Changing a nanobody against a tetratricopeptide repeat protein

The target is a tetratricopeptide repeat protein from Cellvibrionaceae, possibly a single domain of it: MELKILIEEADRFYKLGLLSDAEGKYRKIIEKYPDYYEAWLKMGNIFIRTDQLDAAVLAYETCTAQAPEDVRCWNNLALARVKQGVHTLDNGKSKVLVGTQAYMDLDEFQVKLIKILSSE

The starting nanobody, numbered sequentially along its chain, is: QVQLVESGGGLVQAGGSLRLACIASGRTSSLQVAAWFRQAPGKEREFVAAILLILGITYYGESVKGRFTISRDNAKNTVYLQMNRLKPEDTAVYFCAARPSHLGPLDKPSLYDFWGQGTQVTVSS

In silico complex, binder last:
């Protein structure tokens, strides 16, 4: 009963787009019920929507460890890691001169990764 | 490659407070969990508290829940343990520990890769 009430409250804030409040509620669920993997999934989703990729990956990794049969955990982890790859290539491009072959090679690969993300 | 140094231990009367600090240096960017353990003479190392460094989520041993608070300052690579309402039973050497993985049990000393030298906390009656 207590967990059900906490979930309903957190989900309400999430559905309303009140992501900071939803995050706080899911954090309380995780602290009290660390094995409730759906809270980790929701935390990951919030971190994606708030552009916190490292936090999202950690949340989704916990999701996959706790519920290896839930396709959502795996798919969202994979997409989060592709987004990290795009950011890695941004950093790589910042270390080389625009117009060089190195820059063009990094950019070409980045475009391929971005196409994968946009097909979702 | 990671060094942990504790500070803030000492002698305090029962009911008092102390704040321990653990400063990390070296290749700290890979660390995901920091924890405090304690060891009284003749006893095994006991889990006190842990914090997920990126997420800020905290966990506590039953004997300290409600009295101790773990926190971090990522900009200073420092983890703190605020100890309130201290009891003689809290007397121990307190160790800071850290590891690169957030998965698995947080209360097992064997799962921590890096350890400090320890700081003595003594609580008098």

All structures and binding effects described here are computed, not measured.

1. Following the change of binder Ile57 to Leu, the target is predicted to be bound less well than by the starting design. Ile57, in CDR2, lies against the target's Ile30, Glu31 and Trp40, and with Leu the complex can no longer be modelled reliably. The two side chains are the same size, so the site probably responds to shape: Ile branches next to the backbone, Leu one carbon further out. Ile57 stays.

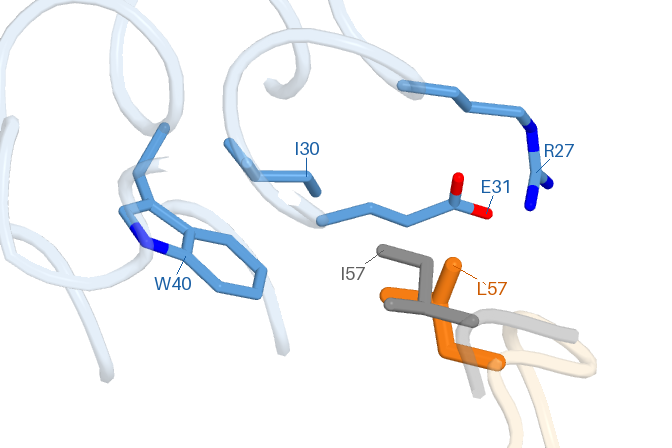
Binder Ile57 to Leu beside target Arg27, Ile30, Glu31 and Trp40, with the old side chain gray, the new one orange and target residues blue. Each close-up shows one of several predicted models, with close polar atoms joined by dashes; the text goes by what most predictions agree on, which may be fewer bonds.

2. The variant with binder Ile54 to Val and Leu55 to Phe shows a predicted gain in affinity. In CDR2, Val54 keeps contact with target Leu58 but lets go of Ala55. Phe55 loses a backbone hydrogen bond to target Arg27, retains Trp40, Phe47 and Ala55, and reaches Leu58 and Ala59 too. Elsewhere, binder Leu52 meets target Trp40, binder Thr58 forms a backbone hydrogen bond with Glu31, and binder His102 bonds to Glu61. The ring plausibly fills this hydrophobic patch more fully, though the credit cannot be divided. Both changes are carried forward.

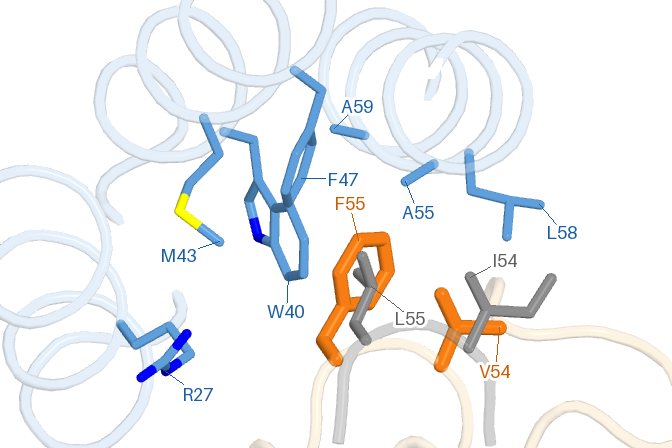
Binder Leu55 to Phe and Ile54 to Val, with target Trp40, Phe47, Ala55, Leu58 and Ala59.

3. If binder Ile57 is changed to His, binding is expected to fall sharply from that of the best design so far. Ile57 now touches target Arg27 as well as Ile30, Glu31 and Trp40, whereas His leaves the binder's placement uncertain. A flat, polar ring is probably a poor match for these side chains' nonpolar surfaces. The change is dropped.

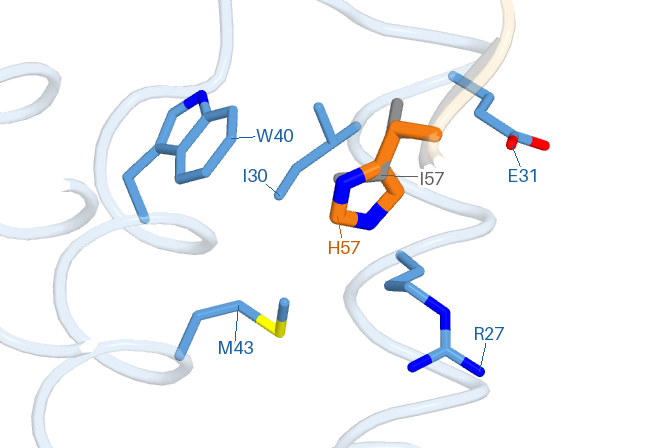
Binder Ile57 to His, overlaid on the earlier pose, with target Arg27, Ile30, Glu31 and Trp40.

4. With binder Leu52 to Ala, predicted binding drops steeply. Leu52, in CDR2, rests on target Trp40, and the Ala variant has no dependable bound structure. A methyl group is likely too short to cover the indole ring, so Leu52 is retained.

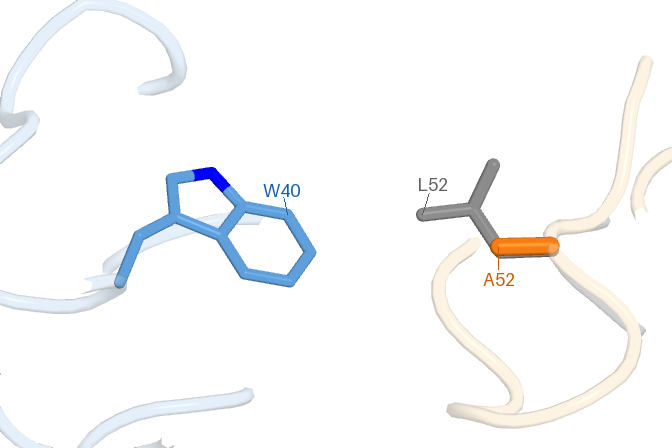
Binder Leu52 to Ala beside target Trp40.

5. After binder Ile57 is changed to Asn, the target is predicted to be bound far more weakly. No credible arrangement replaces the contacts with target Arg27, Ile30, Glu31 and Trp40. Asn lacks Ile's early branch and brings an amide that is costly to bury, and either could matter. Ile57 remains.

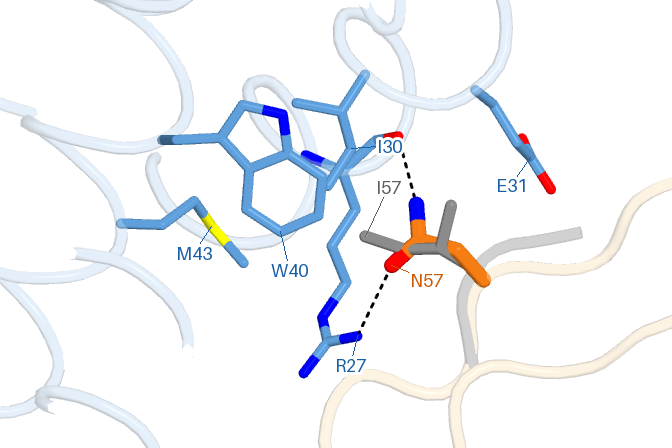
Binder Ile57 to Asn among target Arg27, Ile30, Glu31 and Trp40.

6. The variant with binder Gln32 to Arg gains predicted affinity. This CDR1 residue touches target Leu58 both before and after, so the contacts do not explain the gain. The positive charge may suit the area, since target Glu61 lies one helical turn from Leu58, but no salt bridge appears. Arg32 joins the best design so far.

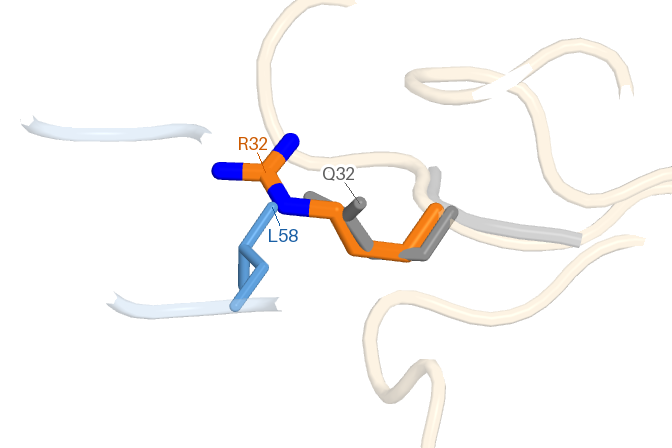
Binder Gln32 to Arg next to target Leu58.

7. If binder Leu103 becomes His, computed binding goes down markedly. Leu103, in CDR3, sits against target Thr62, and with His the binder finds no convincing position. The methyl group of Thr may favor a nonpolar, aliphatic neighbor over a polar ring. The variant is set aside.

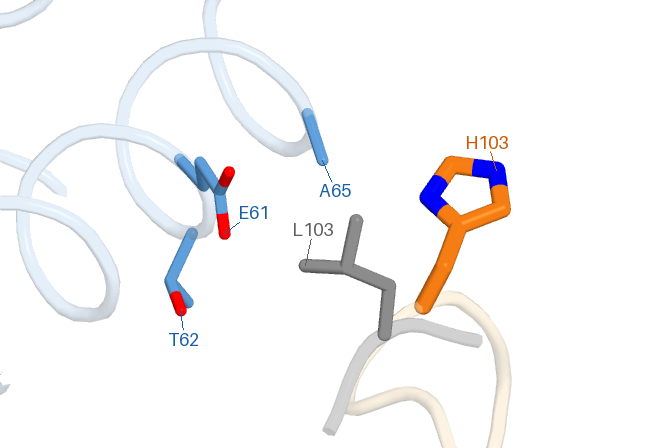
Binder Leu103 to His near target Glu61, Thr62 and Ala65.

8. What binder Leu103 to Val does to predicted binding is to lower it greatly. The modelled complex, previously including the contact with target Thr62, becomes unreliable. Val is hydrophobic but shorter and differently branched, which suggests that this position also needs Leu's reach and shape. Leu103 stays.

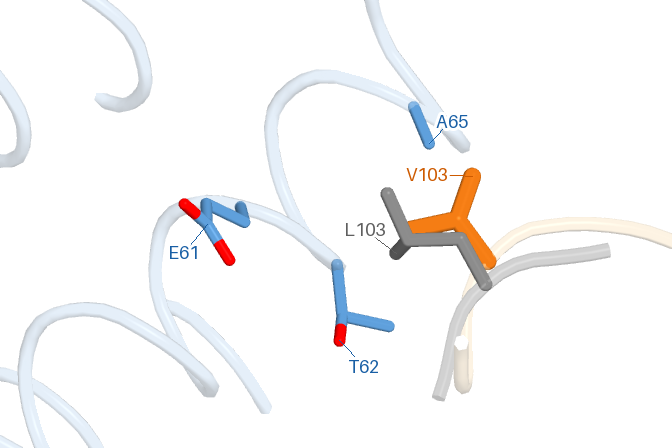
Binder Leu103 to Val near target Glu61, Thr62 and Ala65.

9. Following binder Ile57 to Gly and His102 to Leu, the target is expected to be bound much less well. His102, in CDR3, lies against target Leu58 and Glu61 and hydrogen-bonds to Glu61, Thr62 and the backbone of Leu58. Leu cannot make such side-chain bonds, and Gly57 has no side chain to offer target Ile30 and Trp40. Either loss could explain why the binder's position becomes uncertain. Neither change is kept.

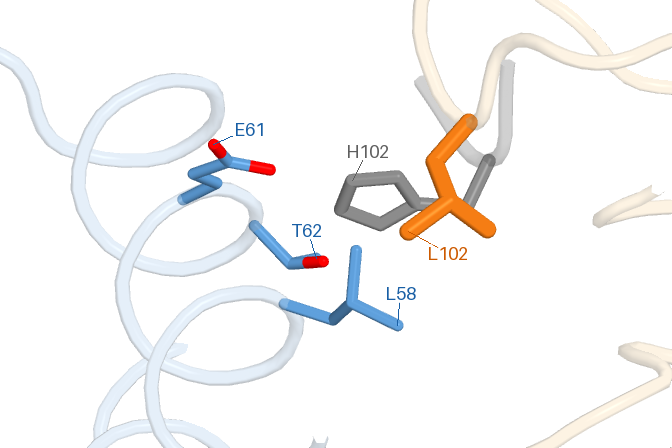
Binder His102 to Leu, overlaid on the earlier pose, with target Leu58, Glu61 and Thr62.

10. The variant with binder Arg32 to Asp shows a large predicted loss in affinity. Arg32 touches target Leu58, while Asp yields no trustworthy complex. Asp is short and negative, so it may both miss Leu58 and be repelled by target Glu61. This fits the order Arg, Gln, Asp without separating length from charge. Arg32 is retained.

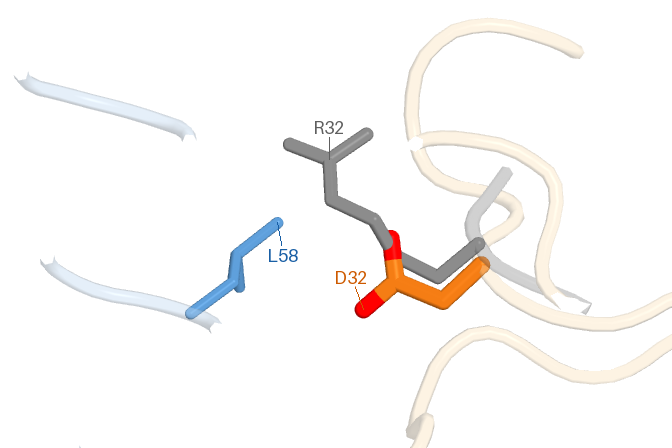
Binder Arg32 to Asp next to target Leu58.

11. If binder Leu52 to Glu, Gly56 to Leu and Ile57 to Asn are applied together, binding is predicted to fall steeply. The binding geometry is left unresolved. Glu52 puts a charge where Leu met target Trp40, and Leu56 adds bulk where Gly only grazed target Glu31. Asn57 was already very damaging alone, so little can be concluded about the other two. All three are discarded.

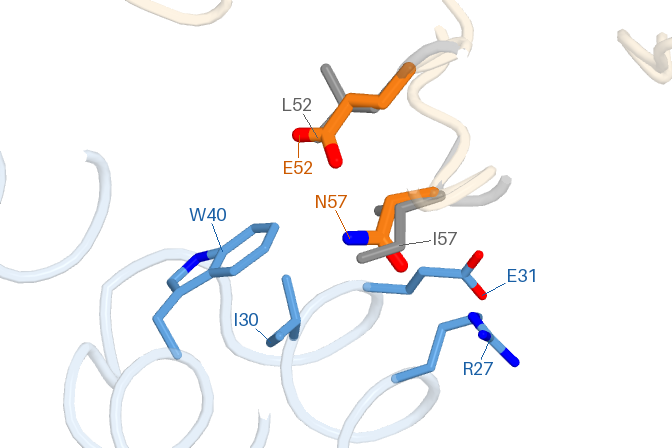
Binder Ile57 to Asn and Leu52 to Glu, overlaid on the earlier pose, with target Arg27, Ile30, Glu31 and Trp40.

12. With binder Arg32 to Val, Tyr59 to Leu and Leu103 to Pro, computed binding drops a long way. The original residues touch, respectively, target Leu58, the fringe of Ile30, Pro34 and Trp40, and Thr62. The variant cannot be placed with any certainty. Val gives up length and charge, Leu gives up a ring and Pro constrains the CDR3 backbone, but the blame cannot be apportioned. None is adopted.

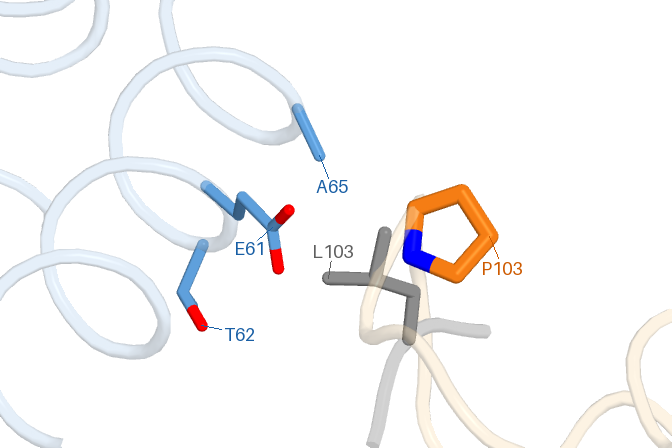
Binder Leu103 to Pro near target Glu61, Thr62 and Ala65.

13. Following binder Tyr59 to Phe, the target is predicted to be bound better than by the best design so far. In CDR2, Tyr59 brushes target Ile30, Pro34 and Trp40, while Phe59 lightly touches Ile30, Glu31 and Pro34. The hydroxyl makes no hydrogen bond to the target, so removing it may let the ring settle more comfortably, though such faint contacts explain little. Phe59 is carried forward.

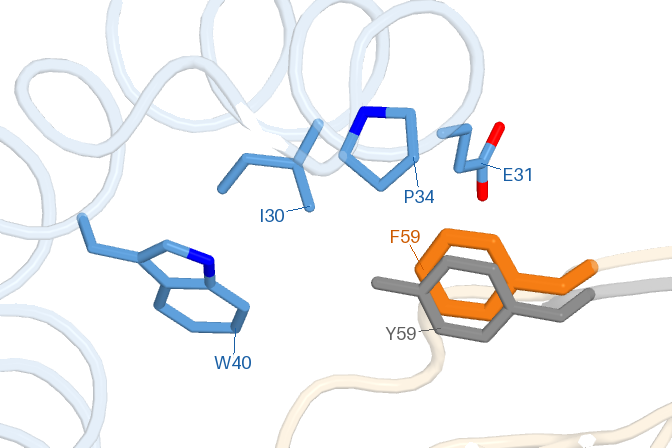
Binder Tyr59 to Phe with target Ile30, Glu31, Pro34 and Trp40.

14. The variant with binder Val54 to Ile and Leu103 to Ile suffers a large predicted loss in affinity. Val54 by now touches target Ala55 and Leu58, whereas Ile54 touches only Leu58. Ile103 leaves target Thr62 for Glu61 and Ala65, and binder His102 stops resting against Glu61. The altered branching at 103 may disturb CDR3, in line with the Val103 result, but Ile54 could also contribute. Both changes are dropped.

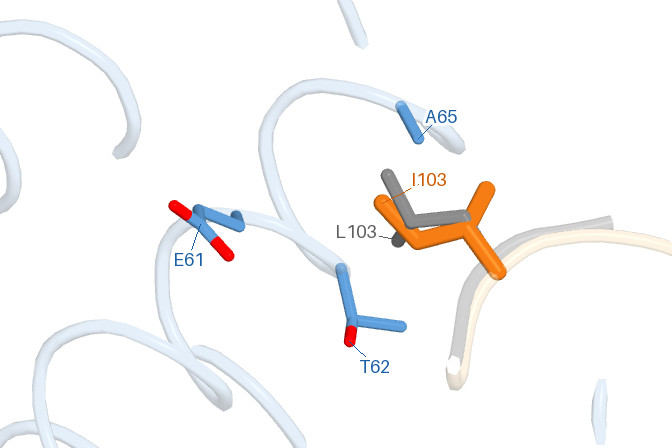
Binder Leu103 to Ile with target Glu61, Thr62 and Ala65.

15. If binder Ala34 to Val, Pro100 to Arg and Leu106 to Tyr are introduced, binding is expected to go up. Position 34 is in CDR1 and the others are in CDR3, and none touches the target consistently before or after. The contacts therefore give no explanation, although the changes might help shape the binding loops. All three are kept, with no way to single one out.

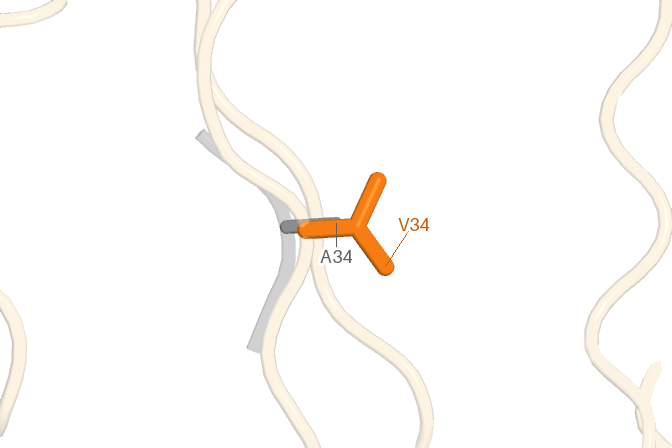
Binder Ala34 to Val, with no target residue near enough to be drawn.

16. With binder Leu103 to Asp, predicted binding declines sharply. Leu103 at this stage touches target Thr62 and Ala65, and Asp keeps only Ala65. Binder His102 gains a contact with target Trp40 and a hydrogen bond to Thr62, but loses its bond to the Leu58 backbone and both its bond and its packing with Glu61. A carboxylate near Glu61 probably unsettles the loop. Leu103 stays.

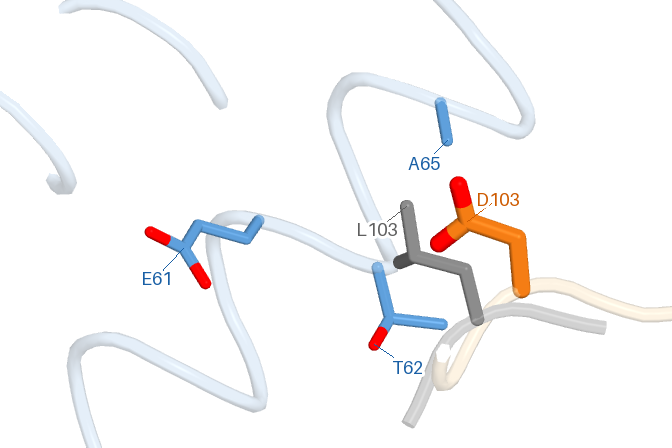
Binder Leu103 to Asp with target Glu61, Thr62 and Ala65.

The best design overall is variant 15, which carries Arg32, Val34, Val54, Phe55, Phe59, Arg100 and Tyr106. Its interface is modelled with confidence, and it is predicted to bind far better than the starting design.

Its sequence is: QVQLVESGGGLVQAGGSLRLACIASGRTSSLRVVAWFRQAPGKEREFVAAILLVFGITFYGESVKGRFTISRDNAKNTVYLQMNRLKPEDTAVYFCAARRSHLGPYDKPSLYDFWGQGTQVTVSS

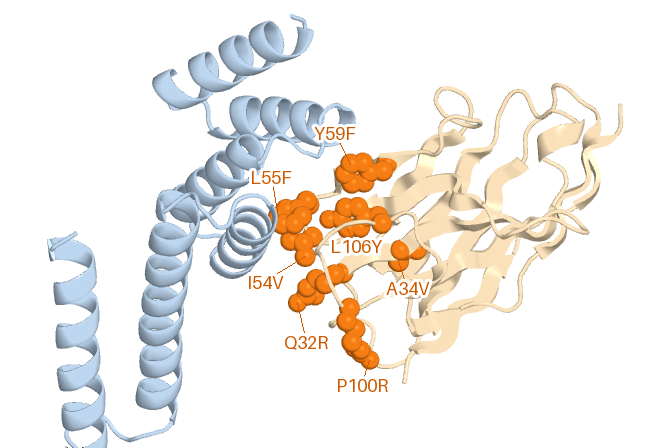
The whole final complex, with the target pale blue, the binder pale orange and side chains that differ from the start as orange spheres.

Against this largely helical site, the predictions favor a closely fitted hydrophobic CDR2. Binder Leu52 covers target Trp40, and Ile57 lies against Arg27, Ile30, Glu31 and Trp40. Val54 and Phe55, favored as a pair, cover target Trp40, Phe47, Ala55, Leu58 and Ala59. Binder Thr58 hydrogen-bonds to target Glu31, and Phe is preferred to Tyr at 59, beside Ile30 and Glu31.

Outside CDR2, the predictions favor a long, positive side chain at binder position 32, against target Leu58, and Leu at 103, against Thr62 and Ala65. His102 supplies hydrogen bonds to target Glu61 and the Leu58 backbone, though it is never changed alone. Val34, Arg100 and Tyr106 are favored as a group without steady target contact.

The predictions argue against Asp at binder position 32 or 103, shortening Leu52, and polar residues at 57 or 103. Even conservative changes, Ile57 to Leu and Leu103 to Val, lower predicted binding, so shape appears to matter at these positions along with hydrophobicity.